# Designing a minibinder against a Thermoproteus histone deacetylase superfamily protein

The target was a histone deacetylase superfamily protein from Thermoproteus, possibly a single domain of it.

Target sequence: MGYDSGRGGLLNAVAYLAKRLGAAVVALDAHFPWGTWELHLRLGFPLLAIYSGAEGPQPGKLARRSDKVVAVPLPPGASDRSVEAALALAERLKRPLVLEVGLDLYRLEPLGHFFATTAAYHAAGRLIAGGGYVVLDCASAASIPALKALLAGADGGPNPLPEGRIEEGPAVRREVDRAIRKAVERIDKIK

Starting minibinder: SKRDELLDLLEELYKLMEEGAPSDKIKKQMKKVEDLAREMIKSSDDKVVYLRFDENGNVTIVWKI

Computed backbone of the complex, before any changes:
Amino acid sequence: MGYDSGRGGLLNAVAYLAKRLGAAVVALDAHFPWGTWELHLRLGFPLLAIYSGAEGPQPGKLARRSDKVVAVPLPPGASDRSVEAALALAERLKRPLVLEVGLDLYRLEPLGHFFATTAAYHAAGRLIAGGGYVVLDCASAASIPALKALLAGADGGPNPLPEGRIEEGPAVRREVDRAIRKAVERIDKIK
Amino acid sequence: SKRDELLDLLEELYKLMEEGAPSDKIKKQMKKVEDLAREMIKSSDDKVVYLRFDENGNVTIVWKI
């Protein structure tokens, strides 16, 4: 099973939940979910992928292979504003949602190029406050606050560990706004 | 809550791994995480439906909301 995540159990869970439940999958992870992508191609569940554009595929390459994928590549320096804007696209997807979440956009993750705070992960959790699933990898002790905030959002409650937001530079904002505009055009066409 | 307890156990597990703690101490902490998760999975009110460690000590958890 070991695609880019290396975890057969994770991929089996995502595939089962998406196919059995008729769910849409939202993937939030600095690493593009190649394993979930391969399952998407075989099983046909809607996929919103939010990932690092520095290493991940260009959206056009994915779109040529599937009419049910929406990709939002984030540039280095992206923070809560950009992550929250990308997550908001999931409001247009059918329910239930399966969230496949890596905590590696969190500001305290080592070697990260992103500055998402607990606010971004709380927003991700709120997407499923009315029901859904989270498939989650916990990578470090430093990322536990992001996980706590996500689960609090899923409960429909306030963020228990609020943090100061980190401002994005104009080039980051401009690049993300362009990616979001393209993603909006595509997500309304997912059947 | 059992969810908060699980998260505290996970935090401690990752601290031990990052500090380079002895393998028997890490395995003992992993067992605490696994035992609590197993208890939560058996509960009718439990929101954890899956927990697995890979060979590198990474954990995958599926939460039902």

All structures and effects on binding described here were computed, not measured.

## 1. L10F/V59K/I65T

With L10F/V59K/I65T, predicted affinity was far lower than for the starting design. The binder's L10 and V59 had only grazed the target, while I65, at the end of the second strand, had nestled against target I128, G132 and A154. The candidate could not be placed on the target with confidence, leaving no new contacts to explain the drop.

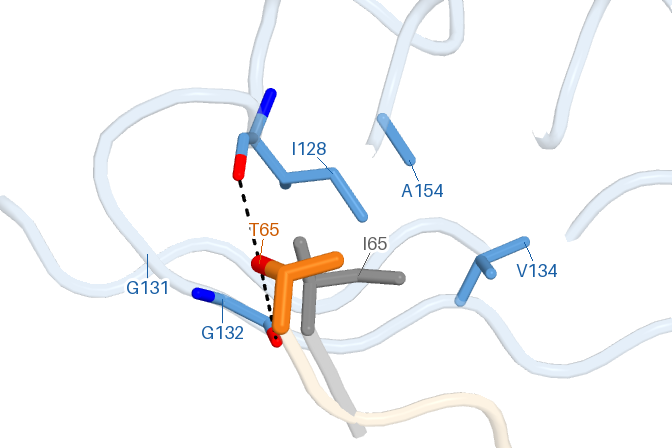
The I65T substitution near target I128, G132 and A154, with the old side chain in gray, the new one in orange and target residues in blue. In every panel, a dashed line is a polar contact in that particular model; the text follows the consensus of the predictions, so the two can differ.

## 2. D54P

D54P was expected to reduce affinity. In the binder's first strand, D54 had formed a salt bridge with target R7, whereas proline made no lasting contact. Binder T60 and I65 also lost packing against target L10 and G132, respectively. Proline restricts the backbone, so it may have disturbed the strands as well as removing the charge.

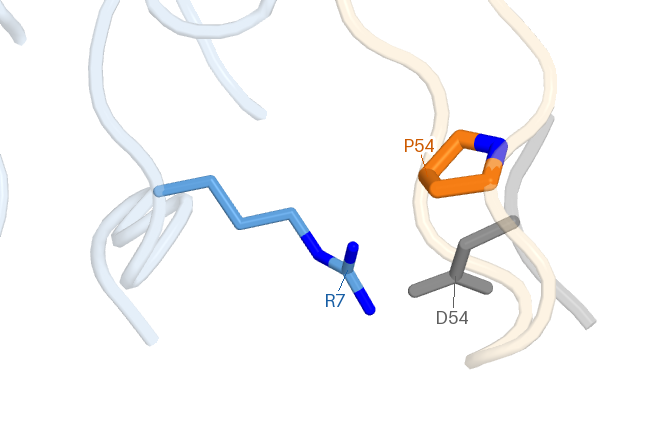
D54P beside target R7.

## 3. W63F

W63F scored above the starting design and became the incumbent. This second-strand position kept its backbone hydrogen bond to target V134 and its contact with L151, while its other side-chain contact shifted from V134 to L136. The smaller, wholly nonpolar ring probably fitted more comfortably between the target's strand and helix.

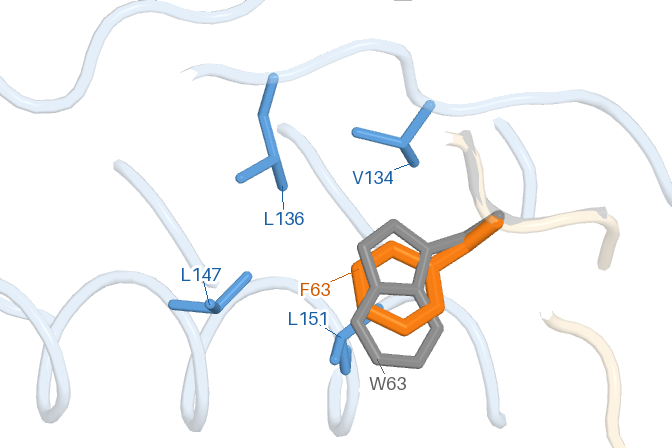
W63F among target V134, L136, L147 and L151.

## 4. R3I/L10E/E11Q

R3I/L10E/E11Q, all in the binder's first helix, was expected to reduce affinity sharply. R3 had rested on target L151 and paired with D155, but isoleucine only brushed L151. Q11 gave up the glutamate's salt bridge to target K148 and gained a hydrogen bond to the A141 backbone. E10 pressed a charge against the target's hydrophobic I144. Lost ion pairs and a poorly placed charge were both plausible costs.

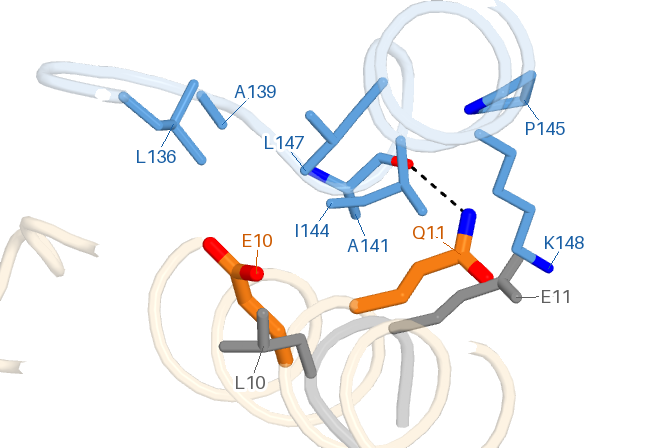
E11Q and L10E near target A141, I144 and K148.

## 5. F63L

The F63L candidate scored far below the incumbent. Leucine preserved the backbone bond to target V134 and lay against V134 and L151, but no longer reached L136. Tryptophan had touched the same residues as leucine, so contacts alone did not explain so large a fall. The site appeared to need the broad face of an aromatic ring.

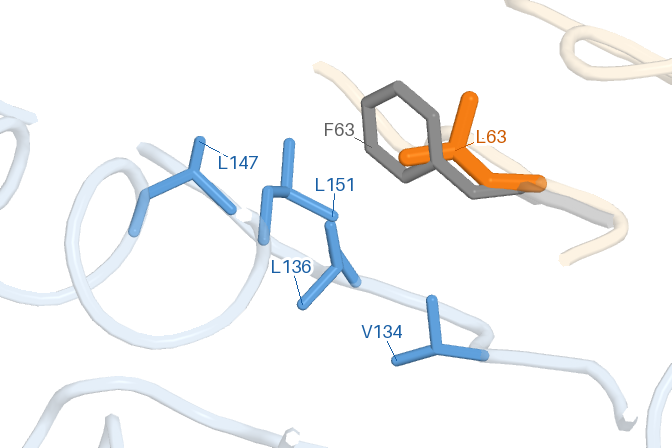
F63L with target V134, L136, L147 and L151.

## 6. K15R

K15R left predicted affinity essentially unchanged, and the incumbent stayed. Lysine and arginine both just skimmed target A141 from the first helix. Exchanging one long, positive side chain for another at the rim seemed to matter little, even though binder N58 lost contact with target A139.

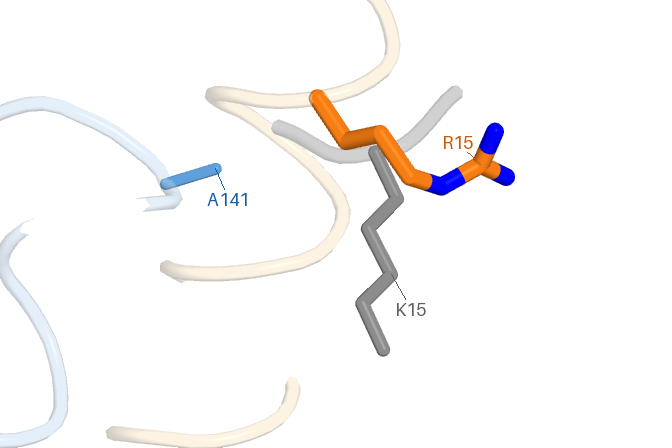
K15R next to target A141.

## 7. I65T

Predicted affinity was lower with I65T alone. Threonine kept the backbone pairing with target G132 and the contacts with I128 and A154, and added hydrogen bonds to the I128 and G132 backbones. It lost the packing against G132, however. The new polar bonds apparently did not repay the loss of isoleucine's hydrophobic bulk.

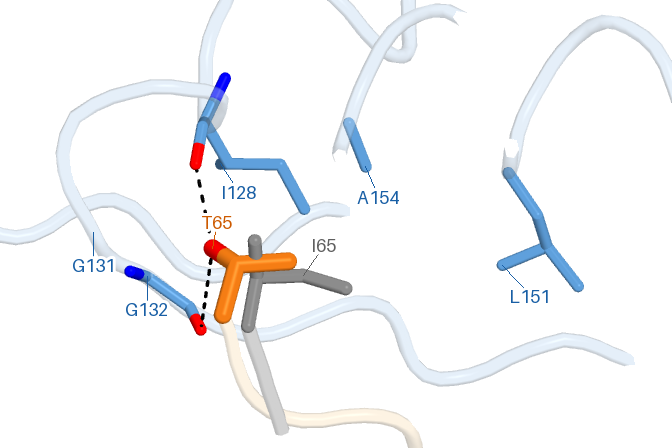
I65T near target I128, G132 and A154.

## 8. E18P/V62S/K64Q

For E18P/V62S/K64Q, predicted affinity fell steeply. Proline, a poor fit for helices, removed binder E18's hydrogen bond to the target's A141 backbone. On the second strand, serine only grazed target V135, where valine had sat snugly, while Q64 still lay against target Y133. The damage may have come from the helix, the strand or both.

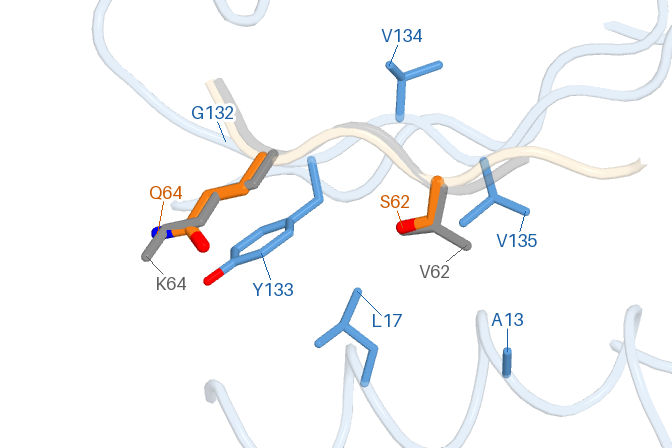
V62S and K64Q alongside target Y133, V134 and V135.

## 9. E11F/F63L/I65R

E11F/F63L/I65R scored far below the incumbent. Binder E11 had paired with target K148, while F63 and I65 had covered hydrophobic patches around L151 and I128. No reliable bound arrangement emerged for this candidate. F63L had already been costly alone, and arginine probably suited the nonpolar site at 65 poorly.

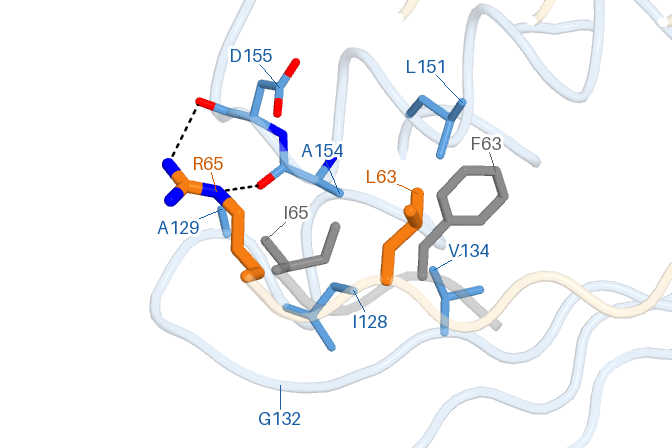
I65R and F63L near target I128, V134, L151 and A154.

## 10. Y14W/E18D/F63L

Y14W/E18D/F63L was expected to reduce affinity greatly. On the first helix, tryptophan lost tyrosine's hydrogen bond to the target's C138 backbone but extended its reach to I144 and L147. D18 kept the bond to target A141. Farther along the helix, binder R3, L7 and D8 lost contacts with target L151 or K148. The bulky ring may have displaced the helix, but F63L could have accounted for the drop by itself.

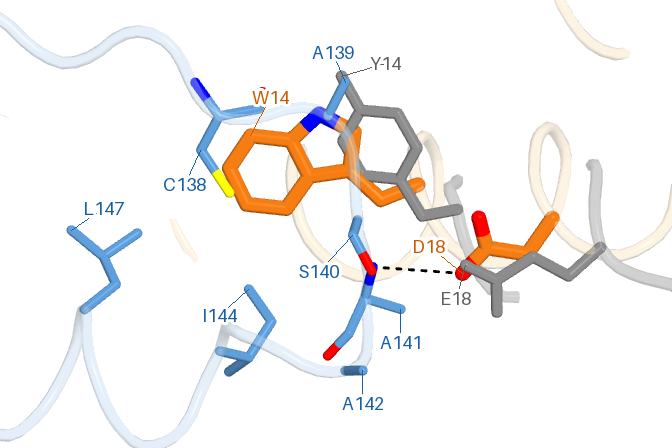
Y14W and E18D near target C138 to A142, I144 and L147.

## 11. Y14F/E18F/K64Q

Predicted affinity was lower for Y14F/E18F/K64Q. Binder F14 still covered target C138 to A141 but lacked the hydroxyl that had bonded to the C138 backbone. F18 lost the glutamate's hydrogen bond to target A141 and found no stable contact in return. Q64 stayed on target Y133. Either missing hydrogen bond might have contributed.

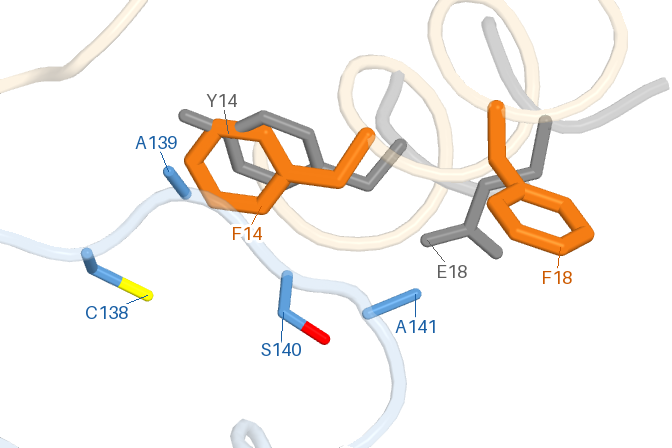
Y14F and E18F beside target C138, A139, S140 and A141.

## 12. E11D/K15R/D54Q

E11D/K15R/D54Q scored below the incumbent. The shorter D11 still touched target I144 but lost the salt bridge to K148. R15 remained marginal. Binder D54 no longer had a stable partner in the incumbent, and glutamine made only glancing contacts around target R7. Since K15R alone had been neutral, the cost more likely lay at 11 or 54.

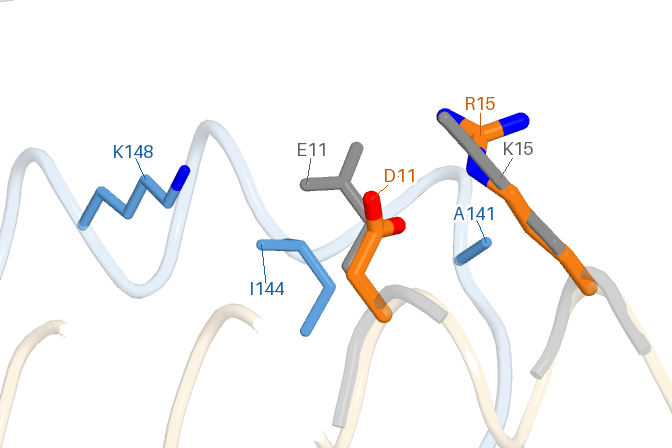
E11D and K15R near target A141, I144 and K148.

## 13. Y14F/V49A/I61V

Y14F/V49A/I61V was expected to enhance affinity and became the incumbent. Binder F14 left target C138 and settled against A139, S140, A141 and I144. A49, in the first strand, lightly touched target Y133, and V61 kept the backbone bond to target L136. Binder F63 gained contact with target L147 and I65 with G131, while N58 and V59 let go of the target's loop.

The smaller strand residues may have let the binder reseat itself, though no substitution was isolated. The tyrosine hydroxyl at 14 was evidently dispensable in this combination.

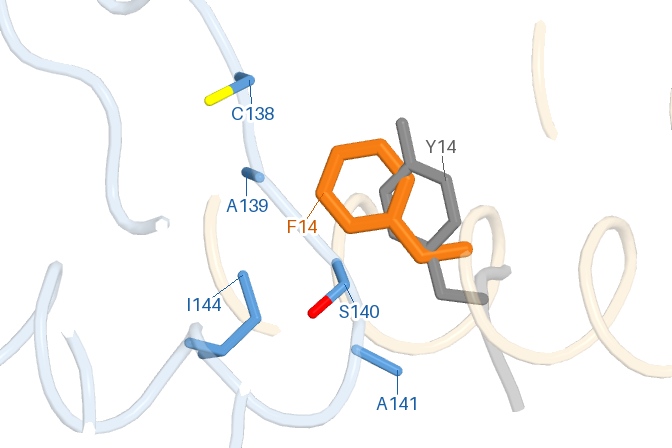
Y14F with target C138 to A141 and I144.

## 14. E11Q/L13Y/R52F

Predicted affinity was higher with E11Q/L13Y/R52F, which replaced the incumbent. Binder E11 had by now lost its salt bridge and simply rested on target I144. Glutamine kept that contact and added packing and a backbone hydrogen bond at target A141, something its amide can donate and a carboxylate cannot.

Binder positions 13 (first helix) and 52 (first strand) had no persistent target contact before or after. Q11 was thus the visible explanation, but it had also appeared in the much lower-scoring candidate 4, and the other substitutions might have acted through the binder's fold.

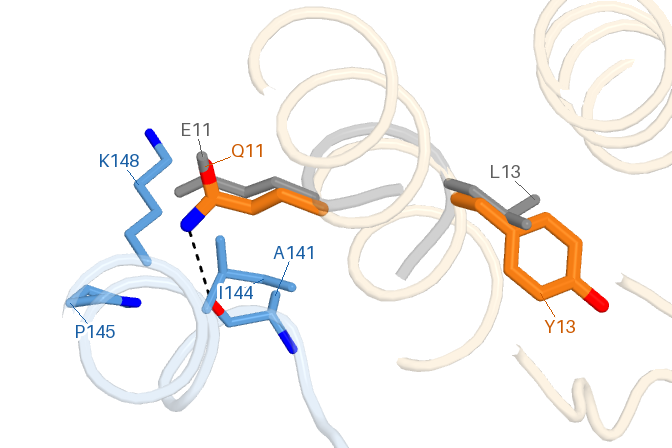
E11Q and L13Y, shown with target A141, I144, P145 and K148.

## 15. Y50M

Y50M scored about level with the incumbent and was not kept. In the first strand, tyrosine had leaned on target R7 and hydrogen-bonded to it, whereas methionine turned to target L11. One contact apparently compensated for the other.

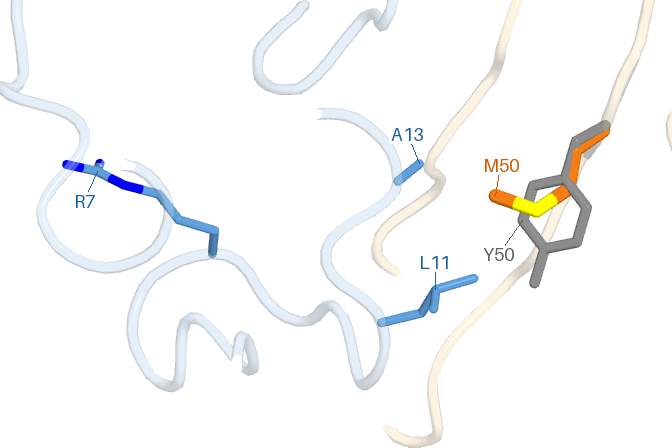
Y50M near target R7, L11 and A13.

## The final design

Candidate 14 was the best overall, carrying E11Q/L13Y/Y14F/V49A/R52F/I61V/W63F. It scored far above the starting design, with a confidently predicted interface.

Final sequence: SKRDELLDLLQEYFKLMEEGAPSDKIKKQMKKVEDLAREMIKSSDDKVAYLFFDENGNVTVVFKI

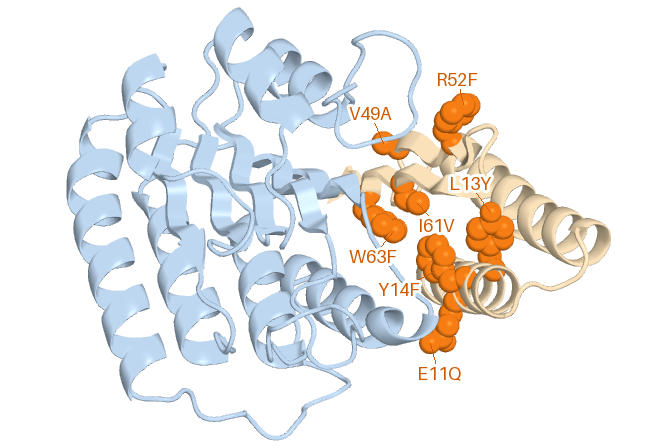
The final complex, with the target in pale blue, the binder in pale orange and side chains that differ from the start as orange spheres.

## What this target wants

The predictions favored a binder strand whose positions 61, 63 and 65 paired with the backbone of target L136, V134 and G132. The clearest side-chain preferences were phenylalanine at 63, against target V134, L147 and L151, and isoleucine at 65, against I128 and A154. Binder V62 and K64 covered target V135 and Y133.

The binder's first helix supplied the other half, with evidence only from combined substitutions or retained contacts. The favored design had F14 over target A139 to A141 and I144, and Q11 and E18 bonded to the A141 backbone. Hydrophobic L7 lay against target L147 and L151, while R3 and D8 paired with target D155 and K148. Binder positions 15 and 50 tolerated the alternatives tried.

The predictions argued against leucine at binder position 63, threonine at 65 and proline at 54. More tentatively, they discouraged a negative charge at 10, a small polar residue at 62 and giving up the hydrogen bond at 18.